Mutating a minibinder against a bacterial Rrf2 family regulator

The target is a bacterial Rrf2 family transcriptional regulator: MRLSKKTEYALRALMYASRFPEGTTFQIRDLAERNGIPKKFLELILLELKNAGMLSSRRGVGGGYLLARRPDSIRSSEIVEVFEGPMAARDRQKGSGRTEKEGASPAVSRLVEEASGAAAAVFSRSTLADLVREEDDATQRRRSNMMYFI

The starting design is a 92-residue minibinder: HVSVNIEELEELLEELENAESVDELFRLAWRRGLYYDKYERMEEEGADEDELREIRRILRDGVRAMRRFIRRNRDEFENNPSTLFFLEYVMR

The two are predicted to dock like this:
């Protein structure tokens, strides 16, 4: 399964946002520059996340974006589904055979649904907080390895 | 000091003019967006006006190339209205 560019950068934007104290705004220019994302692309991504209830915005001087929900309450699947749509395995328990899309083999269809369900389960058990922690752990390991070789 | 390599930007324009798929157009629009952000920083820093004018011209030609692609390939966007909206927004 391949994530779109929008989804990848939405995940990265929310990970960035989650590093700020609760209620703290961040500026879109800072997010864009730090992450190598064109500002106008990021504007649309953040708007979609706001409409999905994961971000809020504030107007005026010192305004910007902030998380609307705690990082440990936002599942990775929720983020992915904003941009990729519902995951097939959770919404597509099609053992009934009522939706015959292309005359596909029942065995092949079951195999695909099982694989989709495994992917959906991975996204569902990871939170935004888990992603941030994993990223921090990986970064710390790289820095420790660099210091060892210096 | 932020700078833009004019030759790289002209190469990007050529790629935009020859794009063959929606996915390719999207990736090229992304790269143009990075150059546009650099252009804005150069403008804020007071870069040479002749250089700014040349960069601005190439960026605008890129918009025209993207619009031509969209016109010629309208049917490929009928099932992806959010992608079309996204591209139109970034061209503004």
């Amino acid at each position: 399964m391949r994530l779109s560019k929008k989804t990848e950068y939405a995940l990265r934007a929310l990970m960035y946002a989650s590093r700020f104290p609760e209620g703290t705004t961040f500026q879109i220019r800072d997010l864009a520059e730090r992450n190598g994302i064109p500002k106008k692309f990021l504007e649309l991504i953040l708007l979609e996340l706001k409409n999905a209830g994961m971000l809020s915005s504030r107007r005026g001087v010192g305004g910007g974006y902030l998380l609307a929900r705690r990082p440990d309450s936002i599942r990775s699947s929720e983020i992915v589904e904003v941009f990729e749509g519902p995951m097939a395995a959770r919404d597509r328990q099609k053992g009934s055979g009522r939706t015959e899309k292309e005359g596909a083999s029942p065995a092949v269809s079951r195999l695909v649904e099982e694989a989709s369900g495994a992917a959906a389960a991975v996204f569902s058990r990871s939170t935004l907080a888990d992603l941030v922690r994993e990223e921090d752990d990986a970064t710390q390991r790289r820095r420790s390895n660099m210091m060892y070789f210096i | 000091h932020v700078s833009v390599n004019i030759e790289e930007l002209e190469e990007l324009l050529e790629e935009l003019e020859n794009a063959e798929s929606v996915d390719e157009l999207f990736r090229l629009a992304w790269r143009r967006g990075l150059y546009y952000d650099k252009y804005e920083r150069m403008e804020e820093e007071g870069a040479d006006e002749d250089e700014l004018r040349e960069i601005r011209r190439i960026l605008r030609d890129g918009v025209r190339a993207m619009r031509r692609f969209i016109r010629r390939n309208r049917d490929e966007f009928e099932n992806n209205p959010s992608t079309l909206f996204f591209l139109e927004y970034v061209m503004r």

The site on the target has a hydrophobic middle, formed by Tyr9, Phe41, Leu44 and Ile45 in helices and Ile37 and Pro38 in a loop. Around it lie charged residues, including Lys6, Arg29, Glu33, Lys39, Lys40 and Glu43. The binder meets this surface with helix 2, which covers the loop, and helix 4, which rests on the target helix carrying Phe41 and Leu44.

All structures and binding effects here are computed rather than measured. Each trial mutates the running best, initially the starting design, and is compared with it.

1. Q: Is the Glu40Ile variant a stronger binder? A: No, it's predicted to be weaker. Glu40, on binder helix 2, forms a salt bridge with the target's Lys39. Isoleucine has no charge to offer that lysine, which plausibly explains the loss, although the variant can't be placed on the target reliably enough to check.

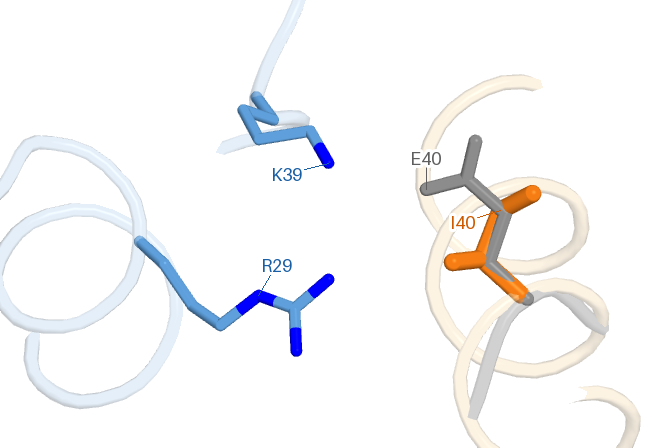
Glu40Ile overlaid on the earlier pose near target Arg29 and Lys39, with the old side chain gray, the new one orange and target residues blue. Throughout, dashed lines are the polar contacts of just the one model drawn; the discussion ignores those that don't recur across predictions.

2. Q: Would Leu34Met+Glu44Phe tighten or loosen the grip on the target? A: Loosen it greatly, by prediction. On binder helix 2, Leu34 nestles against the target's Ile37 and Pro38, while Glu44 pairs with the target's Arg29. Methionine is more flexible than leucine, and phenylalanine can't form a salt bridge. Either could hurt, but with both changed and no trustworthy bound structure, the blame can't be divided.

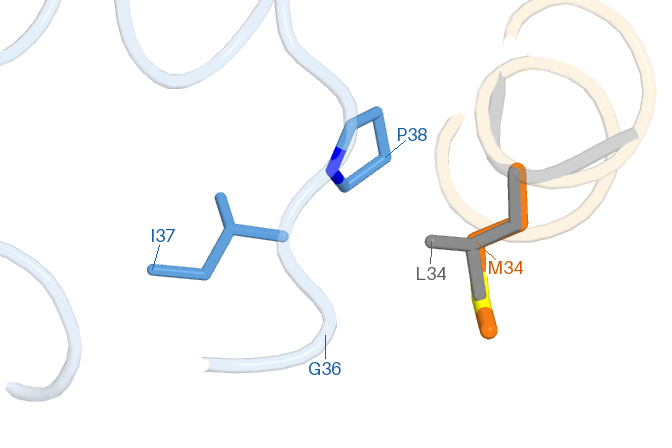
Leu34Met superimposed on the earlier pose, beside target Gly36, Ile37 and Pro38.

3. Q: Judge the Arg92Ile variant: does binding to the target drop? A: Yes, predicted binding drops. Arg92 is the binder's last residue, just past helix 4, and its backbone hydrogen-bonds to the target's Lys40. Isoleucine has the same backbone groups and the variant's placement is uncertain, so the contacts don't explain this result.

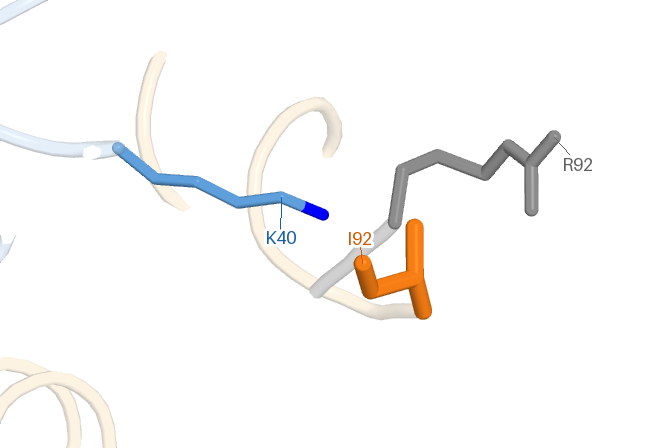
Arg92Ile laid onto the earlier pose, with target Lys40.

4. Q: How's binding affected by Val90Tyr? A: Very negatively, in the prediction. Val90, on binder helix 4, sits against the target's Lys40 and Phe41. No dependable pose emerges with tyrosine. A reasonable inference is that its large ring fits poorly in a spot that suits compact valine.

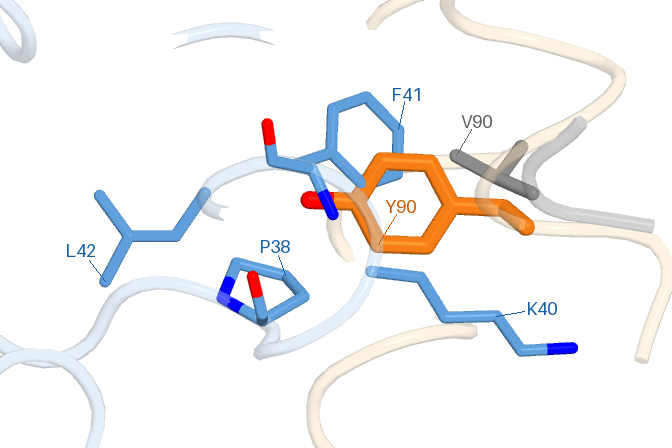
Val90Tyr overlaid on the earlier pose, among target Pro38, Lys40, Phe41 and Leu42.

5. Q: Does Asp37Gln leave the binder's affinity intact? A: No, computed affinity drops. Asp37, on binder helix 2, touches the target's Pro38 and Lys39 and hydrogen-bonds to the Lys39 backbone. A short carboxylate is a good partner for an exposed backbone NH at the start of a helix. Glutamine, longer and neutral, may miss that geometry, though where it settles is unresolved.

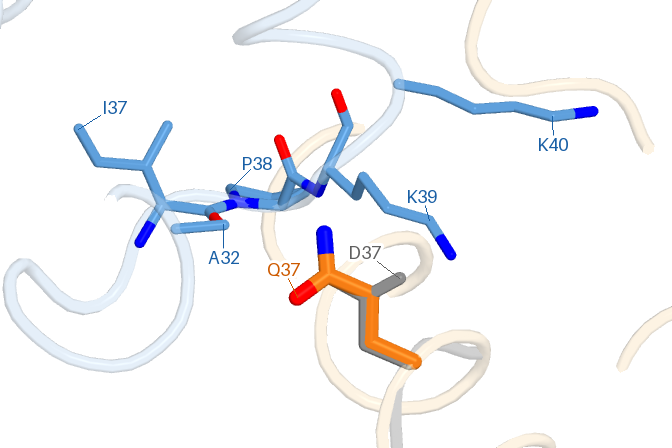
Asp37Gln set onto the earlier pose, near target Ile37, Pro38, Lys39 and Lys40.

6. Q: Is the Arg92Pro variant a stronger binder? A: No, it's expected to bind about as well. The binder's tail gives up its backbone hydrogen bond to the target's Lys40, and proline makes no lasting contact in its place. That bond therefore seems to contribute little. The running best keeps Arg92.

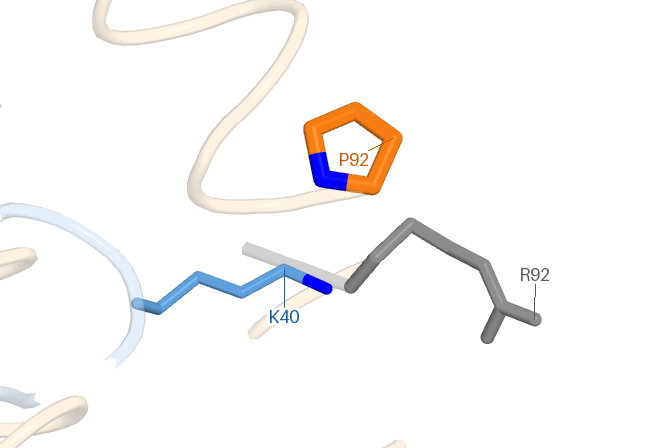
Arg92Pro, shown with target Lys40.

7. Q: Would Arg41Leu tighten or loosen the grip on the target? A: Loosen it, as modelled. Arg41, on binder helix 2, makes a salt bridge with the target's Glu33. The variant has no clear bound arrangement, but the likely cost is trading a charge pair for a greasy side chain at a polar edge of the site.

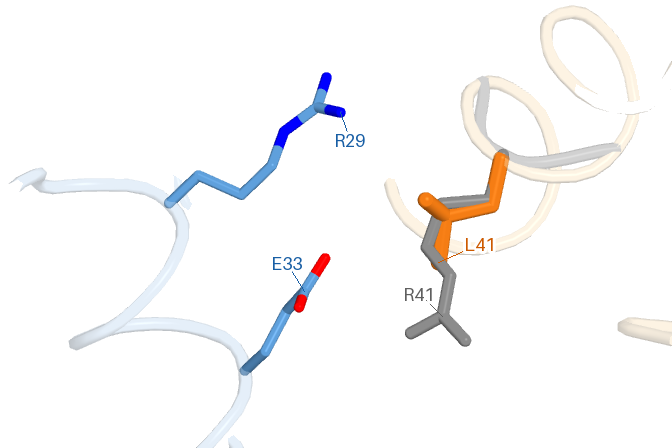
Arg41Leu superimposed on the earlier pose, with target Arg29 and Glu33.

8. Q: With Tyr36Glu, does binding to the target drop? A: No, predicted binding climbs. Tyr36, on binder helix 2, has no consistent contact with the target, whereas glutamate forms a salt bridge with the target's Lys40. Giving that lysine an acidic partner probably accounts for the gain. This variant becomes the running best.

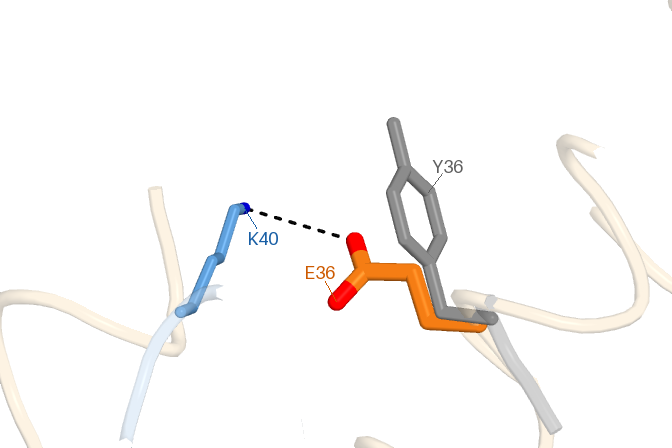
Tyr36Glu, shown with target Lys40.

9. Q: How's binding affected by Glu44Asp? A: It isn't, really, according to the prediction. Aspartate is one carbon shorter but still reaches from binder helix 2 to form the salt bridge with the target's Arg29. The binder's Arg41 also stops sitting close to that like-charged arginine, with no evident benefit. Either acid seems to serve, and Glu44 stays.

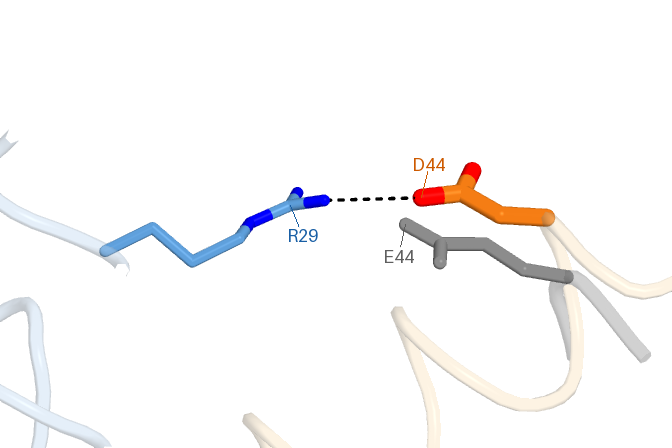
Glu44Asp, shown with target Arg29.

10. Q: Does Arg92Glu leave the binder's affinity intact? A: Yes, computed affinity is intact. The binder's terminal residue keeps its backbone hydrogen bond to the target's Lys40 despite the reversed charge. Side-chain charge appears to matter little here, and the running best is unchanged.

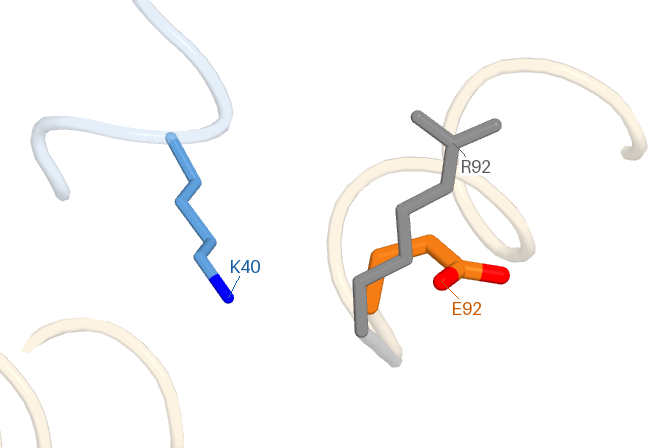
Arg92Glu, shown with target Lys40.

11. Q: Is the Tyr89Gln variant a stronger binder? A: No, it's predicted to bind about as well. Tyr89, on binder helix 4, leans on the target's Lys40 and Leu44 and hydrogen-bonds to its Glu43. Glutamine retains only the Leu44 contact, which suggests that the others are worth less than they look. Tyr89 remains in the running best.

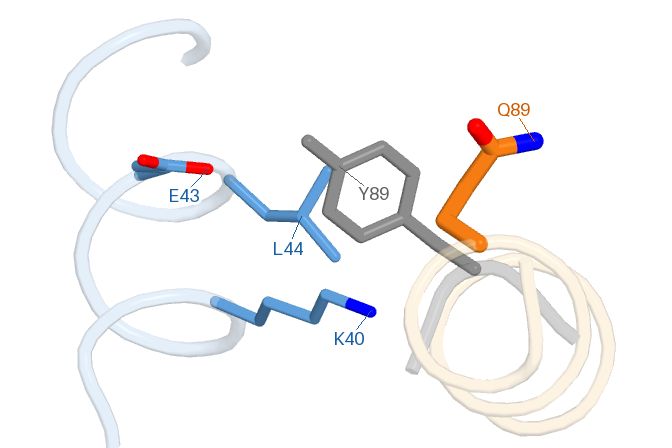
Tyr89Gln beside target Lys40, Glu43 and Leu44.

12. Q: Would Phe26Leu tighten or loosen the grip on the target? A: Likely neither, by prediction. Phe26, on binder helix 2, lies against the target's Phe41, which the smaller leucine only grazes. The binder's Leu34 also loses touch with the target's Gly36. Other binder residues surround Phe41, perhaps making the thinner packing affordable. The mutation isn't carried forward.

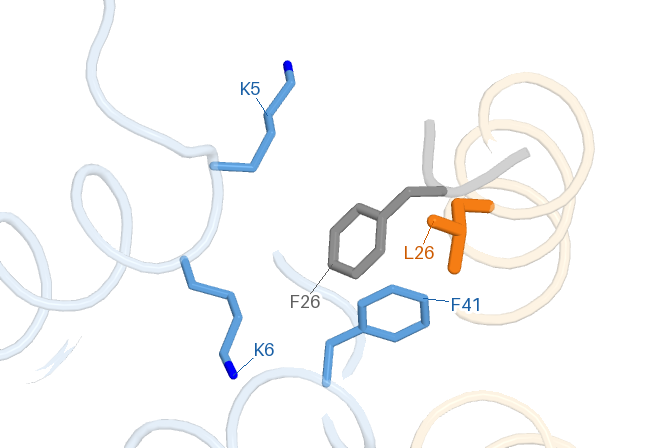
Phe26Leu near target Lys5, Lys6 and Phe41.

13. Q: Judge the Phe86Tyr variant: does binding to the target drop? A: No, modelled binding climbs. Phe86, on binder helix 4, is tucked among the target's Lys6, Phe41, Leu44 and Ile45. Tyrosine keeps all of that packing and also reaches the target's Glu48, forming a hydrogen bond. The added hydroxyl probably helps because it finds a polar partner while the ring keeps its hydrophobic neighbours. Tyr86 joins Glu36 in the running best.

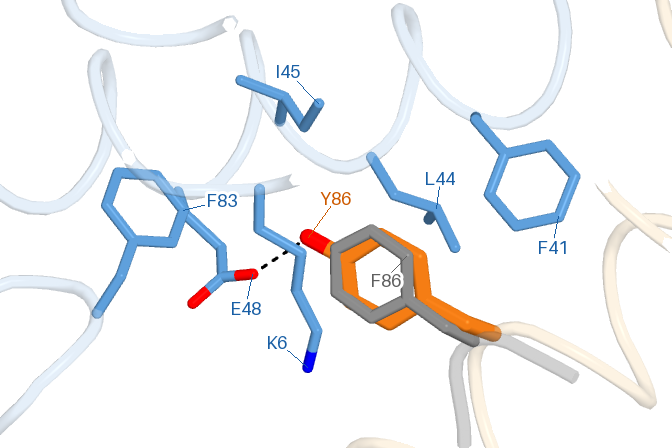
Phe86Tyr among target Lys6, Phe41, Leu44, Ile45, Glu48 and Phe83.

14. Q: How's binding affected by Val90Tyr, now that the binder carries Glu36 and Tyr86? A: Very negatively again, the prediction says. Tyrosine touches the target's Lys40 and Phe41 just as valine does. Elsewhere, though, packing is lost between binder Asp37 and target Lys39, and between binder Tyr86 and target Glu48. The bulky ring may be nudging both binder helices out of position. Val90 stays.

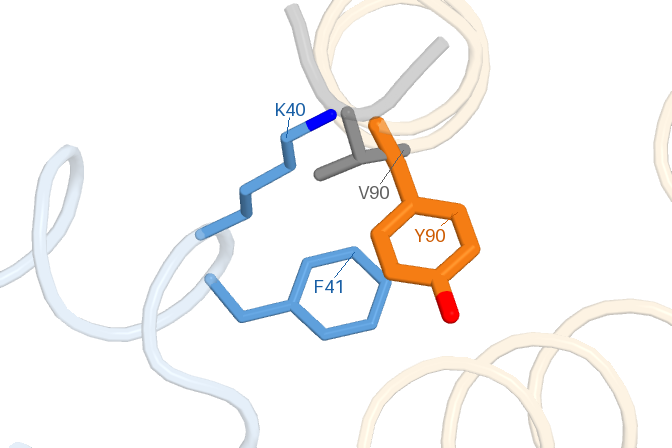
Val90Tyr beside target Lys40 and Phe41.

15. Q: Does Arg27Asn+Arg31Asp leave the binder's affinity intact? A: Predicted affinity actually increases. Neither arginine, both on binder helix 2, holds a stable contact with the target. Asn27 now rests against the target's Lys5, while Asp31 still has no regular partner. The new contact may help, as may reducing positive charge near a lysine-rich surface, but neither mutation is tested alone. Both enter the running best.

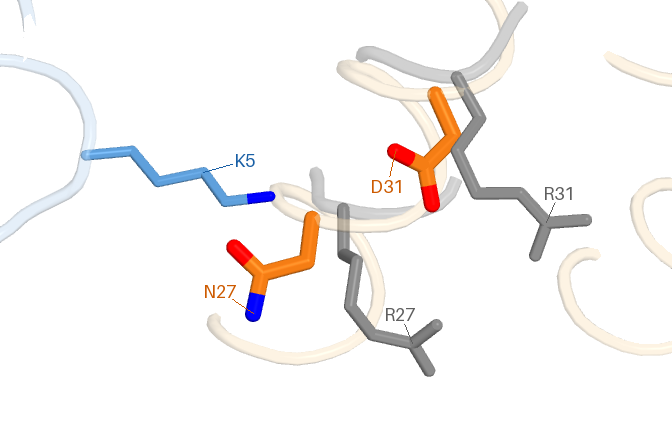
Arg27Asn+Arg31Asp, shown with target Lys5.

16. Q: Is the Ala29Ile+Arg92Lys variant a stronger binder? A: No, it's computed to be weaker. On binder helix 2, isoleucine presses against the target's Phe41, which Ala29 only brushes. At the binder's tail, Lys92 loses the backbone hydrogen bond and hardly reaches the target's Lys40. Binder Arg41 gains packing against target Arg29, but binder Phe26 and Asn27 part from target Lys6 and Lys5, respectively. Extra bulk at position 29 might shift the helix, though the effects of the two mutations can't be separated. Neither is kept.

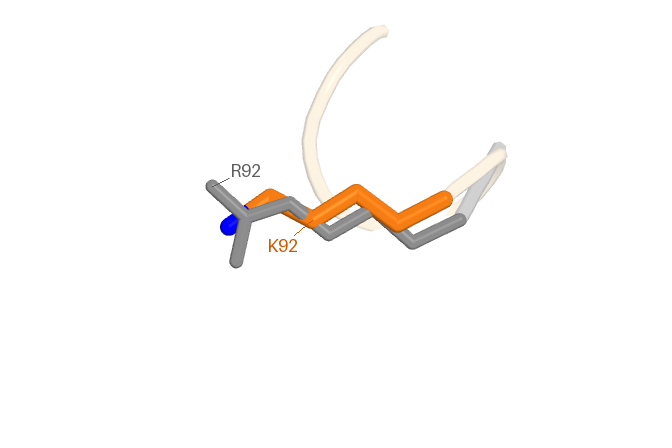
Arg92Lys, with no target residue near enough to be drawn.

The overall best design comes from trial 15. It carries Arg27Asn+Arg31Asp+Tyr36Glu+Phe86Tyr, has a confidently modelled interface, and is predicted to bind far better than the start.

Its sequence is: HVSVNIEELEELLEELENAESVDELFNLAWDRGLYEDKYERMEEEGADEDELREIRRILRDGVRAMRRFIRRNRDEFENNPSTLFYLEYVMR

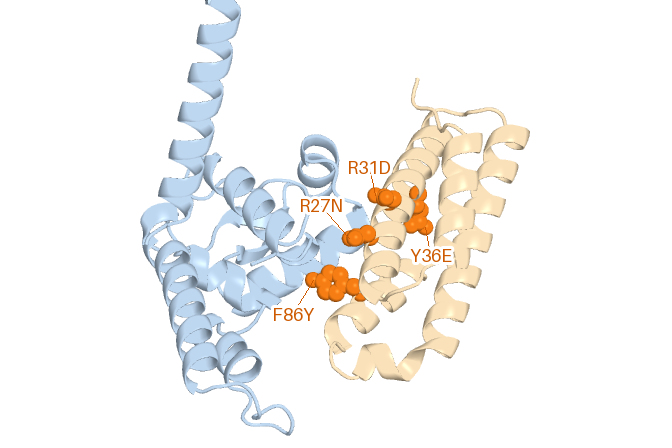
The whole final complex, with the target pale blue, the binder pale orange and the side chains that differ from the start as orange spheres.

So what does this target want from a binder? The predictions favor close hydrophobic cover of its central patch. Binder Trp30 and Leu34 lie over the target's Ile37 and Pro38, while binder Phe85, Tyr86 and Val90 cover the helix bearing Phe41 and Leu44. Of these, only positions 86 and 90 are tested individually. Position 86 does better with tyrosine, which both packs and hydrogen-bonds to the target's Glu48, and position 90 does far better with compact valine than with tyrosine.

Around that core, the predictions favor complementary polar groups: binder Glu36 for target Lys40, binder Glu40 for target Lys39, binder Arg41 for target Glu33, and either acid at binder position 44 for target Arg29. The binder's short Asp37 suits the target's Lys39 backbone, and its Asn27 and Asp31 are preferred, as a pair, to arginines.

There is some freedom at binder position 26, which accepts leucine, at 89, which accepts glutamine, and at 92, which accepts proline or glutamate. The changes to avoid, going by the predictions, are above all Val90Tyr and Leu34Met+Glu44Phe, followed by hydrophobic replacements for the charges at binder positions 40 and 41, Asp37Gln, Arg92Ile and Ala29Ile+Arg92Lys.